# Side-chain replacements in a minibinder against a type I restriction modification specificity protein

The target is a bacterial type I restriction modification DNA specificity domain-containing protein.

Target sequence: MRGGGAYDSSSIKVEFKTLGDIAKFIRGKGLSKKNTGKGNIPIIHYGELYTIYGNYINEVKSSTQRENINNSPMISKGDLLLPLSSTTKNAQIGKVSAYRCDNEAFLGGDAVLLRHQQNDGFLVYLLNSSWFEKLKMRTVKGTTITHLDINKFKQLQIPIPPLEIQEKIVKILDKFTELQAELQAELQARKKQYEFYREKLLSIETLSQLSDKWGGGMTPQR

Starting binder sequence: DKILQIFVIFIIEVLAAMASGKVVDKLAKKLEKEHLKKAKKEKNGPLYKAPKKGAKEILKIFKES

Modelled complex:
């Protein structure tokens, strides 16, 4: 019965769905790092998802020549990129990024793209969350080099609300992410400013002490 | 980072509760209180106030839609 008072005013339908049900998984292939930087064809290597790219890829940093694009799949706007391997123990294996460029790019090995009909930002926040991390780690094997079992990963379930709700959630989280980044930049700038002025003040104090010792009026002007 | 994760977990827990057919209003308020308490522990100055505003905006999404 859905028409009751305040506690049942919600018309939002949320369902658990498997990742395999909501997305097509297409494995990346090839693309030697030796040939990277030669040419104008945008490419993404799996390691760049950990080192270069955040939640959203608005510009591709690596390129190659067209002759090096053999069977590598083409990445389209809205696709999520999922790295399947990690060599860094502290890295979040399977950290995803959403591809948001208008131009096409090609995906290298040890990664998959997820082609879906959801909000890309919503999936990025959900799949990168520490809530999902607990589920994801059940699909990971290895110690020194970890690998994500994609067939088990496809079976993981996530709660999917209507697209309208996904978009509203992302708008709030994107704004908060942006604010957090701005505050971190301000804190770093203030830390460097404090360290600079602290050293300058110590230098002024030293000069003042030398002035007293030598009987000169060499103190800095105020 | 930690405060953003608190918001994301809060949202996912609300969505999971809705998917399980639970009563949203009371559960969402309980989860809001719980996650605001965690956010207060982080004490990130201006970021502390942002979690309180963010939680209210998030709950508004589920009540308006």
């Amino acid at each position: 019965m859905r028409g009751g008072g305040a506690y049942d005013s919600s018309s939002i339908k949320v369902e658990f769905k498997t990742l395999g049900d909501i997305a097509k998984f297409i494995r990346g292939k090839g693309l030697s790092k030796k040939n990277t930087g030669k040419g104008n064809i945008p490419i993404i290597h799996y390691g760049e998802l950990y080192t270069i790219y955040g939640n959203y890829i608005n510009e591709v940093k690596s390129s190659t020549q067209r002759e090096n694009i053999n069977n590598s799949p083409m990445i389209s706007k809205g696709d999520l990129l999922l790295p399947l391997s990690s060599t860094t123990k502290n890295a979040q294996i399977g950290k995803v990024s959403a591809y948001r460029c208008d131009n096409e790019a090609f995906l290298g090995g040890d990664a998959v793209l997820l082609r879906h009909q959801q909000n890309d930002g919503f999936l990025v926040y959900l799949l990168n969350s520490s809530w999902f991390e607990k589920l994801k780690m059940r699909t990971v094997k290895g110690t020194t080099i970890t690998h994500l079992d994609i067939n088990k990963f496809k079976q993981l379930q996530i709660p999917i609300p209507p697209l309208e709700i996904q978009e509203k959630i992302v708008k709030i989280l994107d704004k908060f992410t942006e604010l957090q980044a701005e505050l971190q930049a301000e804190l770093q700038a203030r830390k460097k400013q404090y360290e600079f002025y602290r050293e300058k003040l110590l230098s002024i104090e030293t000069l003042s002490q030398l002035s007293d010792k030598w009987g000169g009026g060499m103190t800095p002007q105020r | 980072d930690k405060i953003l994760q608190i918001f994301v977990i809060f949202i996912i827990e609300v969505l999971a509760a809705m998917a399980s057919g639970k009563v949203v209003d009371k559960l969402a308020k309980k989860l809001e209180k719980e996650h605001l308490k965690k956010a207060k522990k982080e004490k990130n100055g201006p970021l502390y106030k942002a979690p309180k505003k963010g939680a209210k905006e998030i709950l508004k999404i589920f009540k308006e839609s």

All structures and outcomes are computed rather than measured, with each replacement judged from a model's assessment of the predicted interface.

## V8→H and A19→L

Combining V8→H and A19→L is computed to be strongly unfavorable. In the starting design, binder V8 lies against target Y125 and L173, and binder A19 against target V14, E15 and F16. The variant cannot be placed reliably on the target. Either larger side chain may crowd its site, and neither is kept.

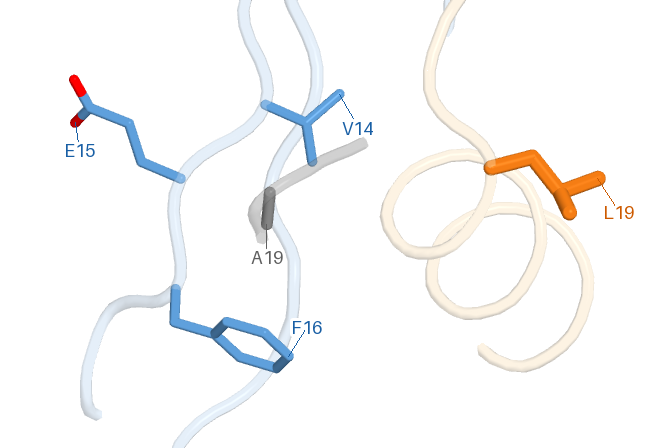
A19→L overlaid on the earlier pose, with the old side chain gray, the new one orange, and target V14, E15 and F16 blue. These views use one predicted model apiece and draw its polar contacts as dashes; some don't hold up in repeat predictions, and the text doesn't count them.

## I3→L and V8→Q

With I3→L and V8→Q, predicted affinity falls far below that of the starting design. Binder I3 originally contacts target F176, but this variant also lacks a dependable pose and is dropped. Both variants put a larger, polar residue at binder position 8, suggesting a preference for a compact hydrophobic one, although neither isolates that change.

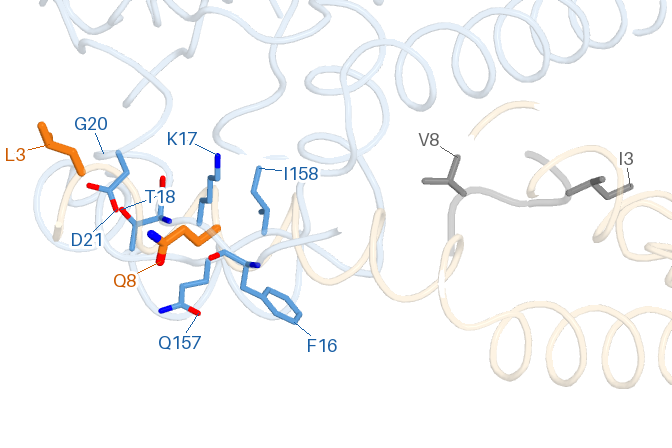
V8→Q and I3→L overlaid on the earlier pose, with target F16, K17, T18, G20, D21, Q157 and I158.

## I9→D

The I9→D variant is predicted to bind more tightly. Isoleucine only grazes target S130 and W131, whereas aspartate rests against both and hydrogen-bonds to their backbone. These residues begin a target helix, where exposed amide groups plausibly welcome a negative charge. This variant becomes the working design.

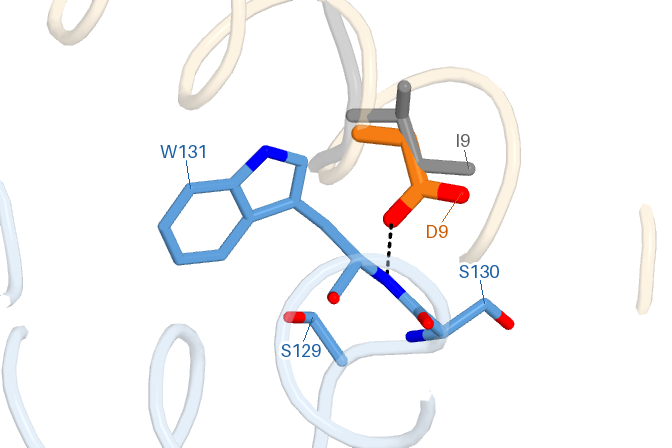
I9→D beside target S129, S130 and W131.

## D9→E and E64→R

Predicted affinity is about the same after D9→E and E64→R. Glutamate loses the backbone hydrogen bonds and only brushes target S130 and K134, while arginine makes marginal contact with target S10. An acidic residue at position 9 may therefore matter more than those particular bonds, though the second replacement and shifts elsewhere leave this uncertain. The working design is unchanged.

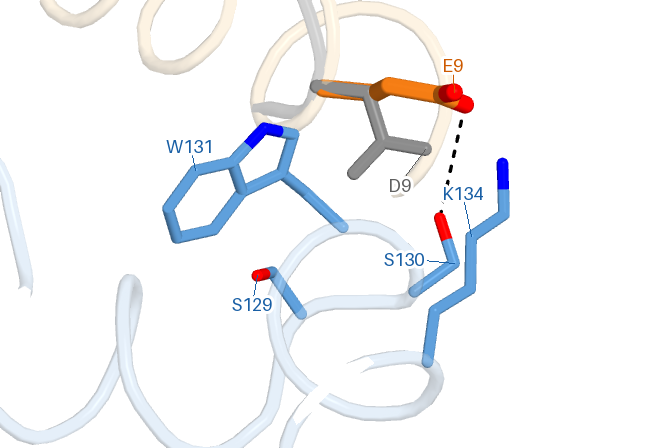
D9→E with target S129, S130, W131 and K134.

## I12→P

Binder I12→P is expected to reduce affinity and is not retained. Proline preserves the contacts with target L126 and W131, but binder V8 loses target L173, and binder D9 loses its packing against target W131. Lacking an amide hydrogen, proline probably distorts the first helix and displaces these neighbors.

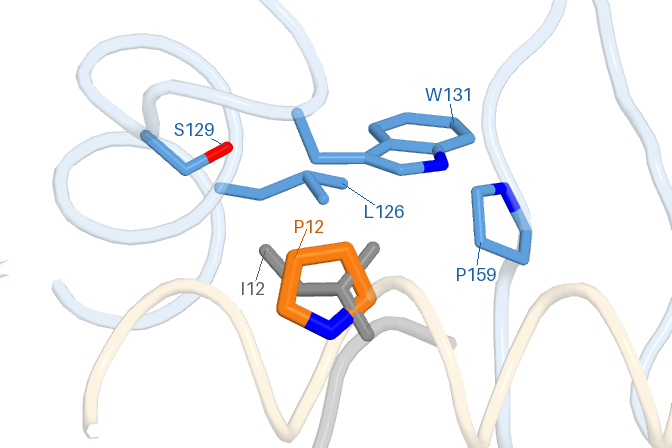
Binder I12→P among target L126, S129, W131 and P159.

## D9→L and I12→Q

Together, D9→L and I12→Q give a much poorer predicted binder, which is set aside. No reliable complex emerges, so the new contacts are unknown. Leucine cannot reproduce aspartate's charge or hydrogen bonds, and glutamine brings a polar group toward target L126 and W131. Either could contribute.

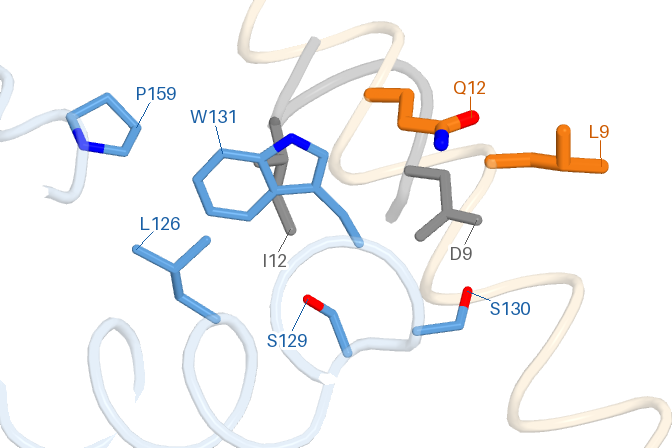
Binder I12→Q and D9→L with target L126, S129, S130, W131 and P159.

## V24→S and I58→F

Predicted affinity rises with V24→S and I58→F. Binder loop residue 24 remains peripheral, exchanging faint contact with target S9 for target G4 and Y7. In the third helix, F58 keeps isoleucine's contact with target I169 but leaves target I172, which binder E57 now meets. Binder V23 and F62 gain target Y7, while binder M18 loses target I12. The benefit may come from this wider repacking and cannot be assigned to one replacement. Both enter the working design.

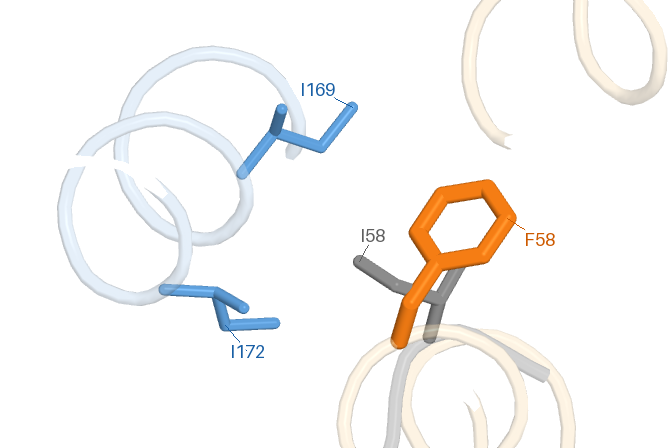
I58→F near target I169 and I172.

## F62→W

The F62→W variant is predicted to bind more weakly. Phenylalanine sits against target Y7 and I12, whereas tryptophan only skims the latter. The larger ring may be hard to accommodate here, and the working design keeps F62.

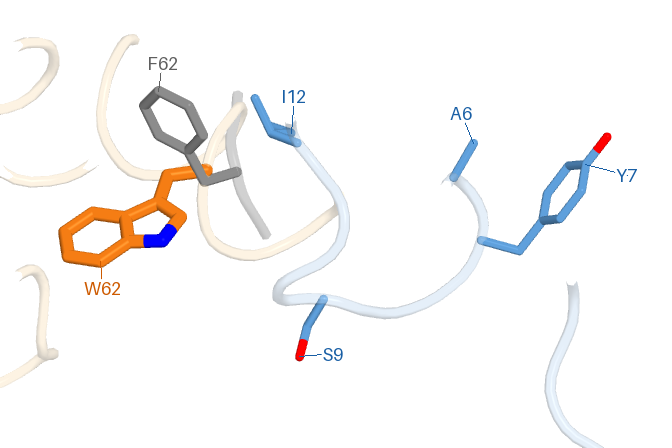
F62→W with target A6, Y7, S9 and I12.

## I3→M and Q5→K

The pair I3→M and Q5→K is computed to be unfavorable. Methionine maintains contact with target F176, but lysine loses glutamine's hydrogen bond to target S130, and binder D25 parts from target Y7. The missing bond is a possible contributor, although it is not tested alone. Neither replacement is kept.

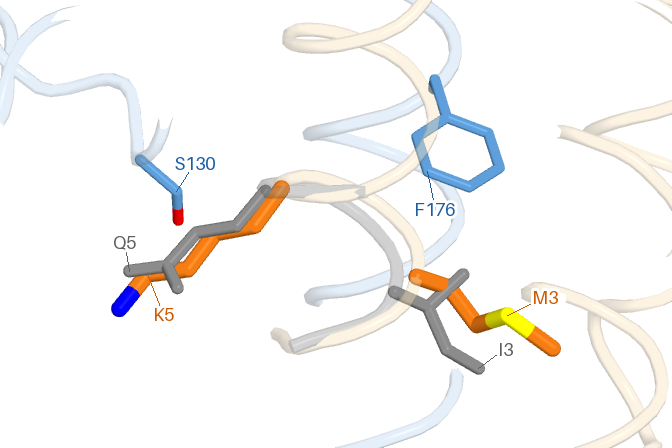
I3→M and Q5→K with target S130 and F176.

## I12→V and A19→G

Binder I12→V with A19→G is computed to be roughly neutral. Valine retains target W131 but no longer reaches L126. Glycine leaves only light contact with target V14 and F16, and binder A16 also loses target F16. Some packing here thus appears dispensable, but the working design stays as it is.

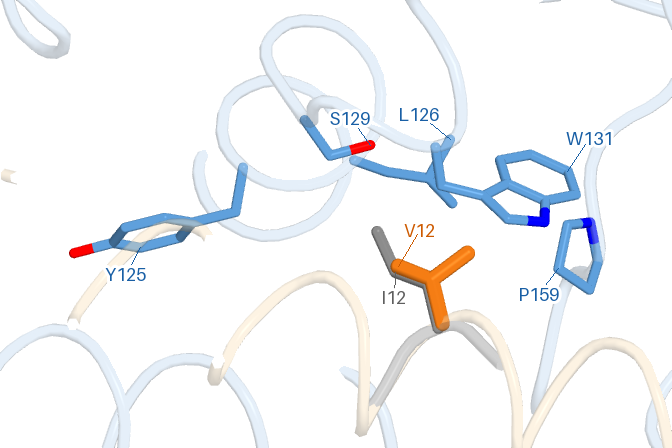
Binder I12→V with target Y125, L126, S129, W131 and P159.

## L4→Y and D9→W

Introducing L4→Y and D9→W is expected to reduce affinity sharply. Tyrosine meets target Q180 instead of F176, and binder I3 loses target F176 too. Tryptophan leans on target W131 without aspartate's charge or backbone hydrogen bonds. Bulky rings may disrupt both sites, and the pair is discarded.

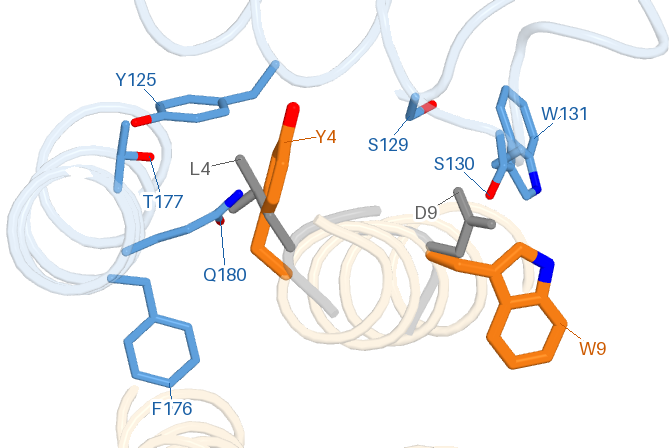
L4→Y and D9→W with target Y125, S130, W131, F176 and Q180.

## P51→M and F62→I

The variant carrying P51→M and F62→I is a much better predicted binder and becomes the working design. Direct contacts do not explain this: methionine engages target F176 less than proline does, and isoleucine loses target Y7 and scarcely reaches target I12. Elsewhere, binder M18 regains target I12, and binder K53 approaches the like-charged target K175. Removing proline may regularize the third helix, or a smaller residue 62 may let the binder settle better, but the two effects are not separated.

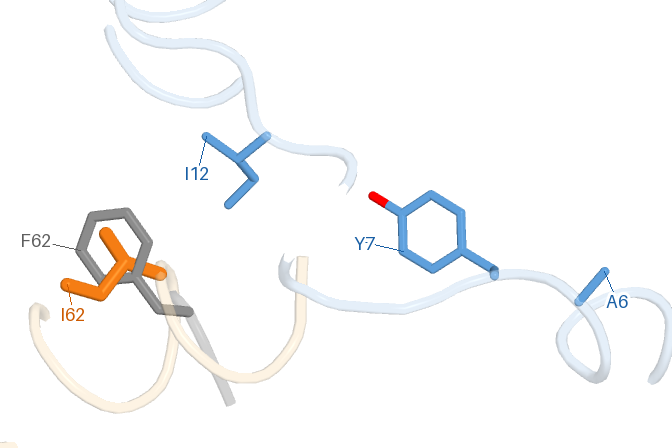
F62→I beside target A6, Y7 and I12.

## I12→K and I62→L

Binder I12→K and I62→L leave predicted affinity essentially unchanged and are not adopted. Lysine still contacts target L126 and W131, presumably through its hydrocarbon stem, and leucine reaches target Y7 and I12. Binder Q5 and D9 lose hydrogen bonds to target S130, so gains and losses may cancel.

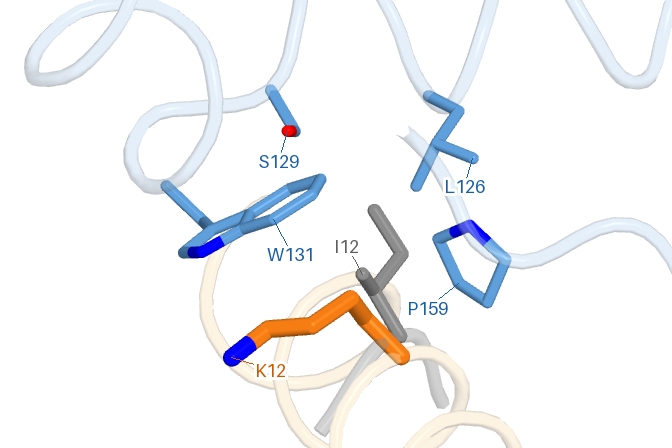
Binder I12→K among target L126, S129, W131 and P159.

## D1→Q

The D1→Q variant is predicted to bind about as tightly as the working design. Aspartate hydrogen-bonds to target Q180, which glutamine hardly touches. A bond at the probably mobile end of the chain seems to add little. D1 remains.

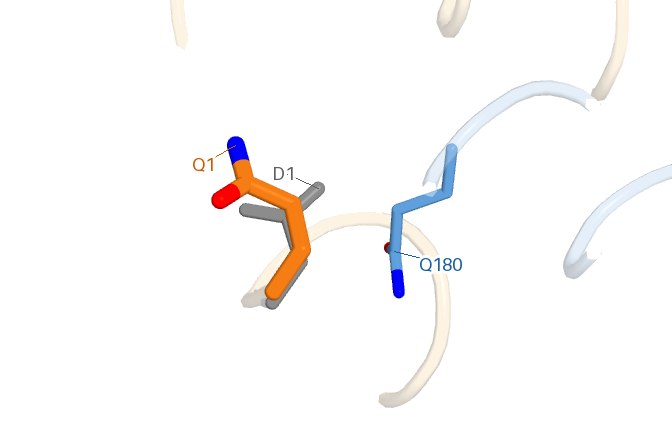
D1→Q next to target Q180.

## L4→M and E64→Y

Little change in affinity is expected from L4→M and E64→Y. Methionine keeps target F176 and extends to target Y125 and T177, while binder residue 64 has no lasting target contact in either form. The broader contact brings no evident benefit, and neither replacement is carried forward.

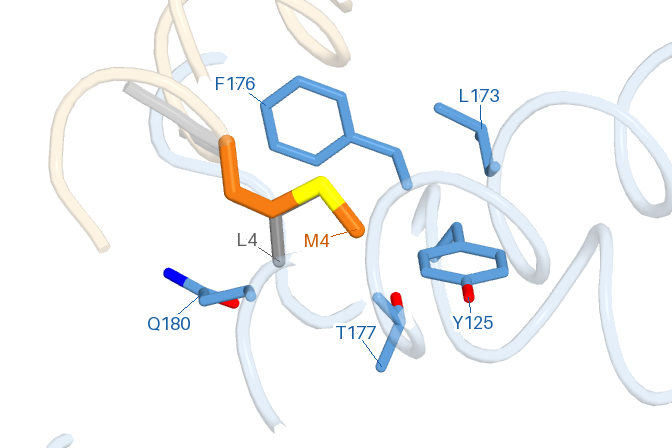
L4→M with target Y125, L173, F176, T177 and Q180.

## The final design and what the target favors

The best design carries I9→D, V24→S, P51→M, I58→F and F62→I. Its interface is modelled with confidence, and it is predicted to bind far more tightly than the starting design.

Final sequence: DKILQIFVDFIIEVLAAMASGKVSDKLAKKLEKEHLKKAKKEKNGPLYKAMKKGAKEFLKIIKES

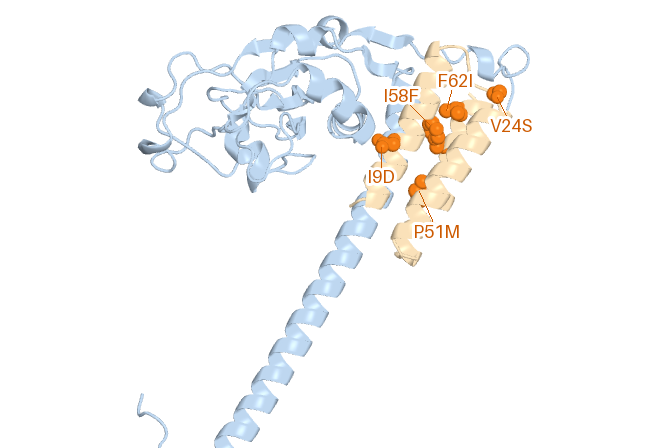
The final complex, with the target pale blue, the binder pale orange, and side chains that differ from the start as orange spheres.

The predictions favor a hydrophobic face along the binder's first helix. Binder I3, L4 and F7 gather around target F176, binder V8 and I11 cover target L173, and binder L15 sits among target V14, F122, P159, P161 and I169. Positions 7, 11 and 15 are never varied, so their importance is inferred from contacts alone. Beside this face, the predictions favor an acidic residue at binder position 9, near the backbone of target S130 and W131, and possibly glutamine at position 5. Binder position 12 is more permissive, accepting valine or lysine in paired variants.

In the third helix, the favored combination is methionine rather than proline at 51, phenylalanine at 58 against target I169, and an aliphatic residue at 62. The predictions argue against proline at binder position 12 and tryptophan at 62. On the less certain evidence of paired replacements, they also argue against larger polar residues at 8, tyrosine at 4, and hydrophobic residues in place of the acid at 9.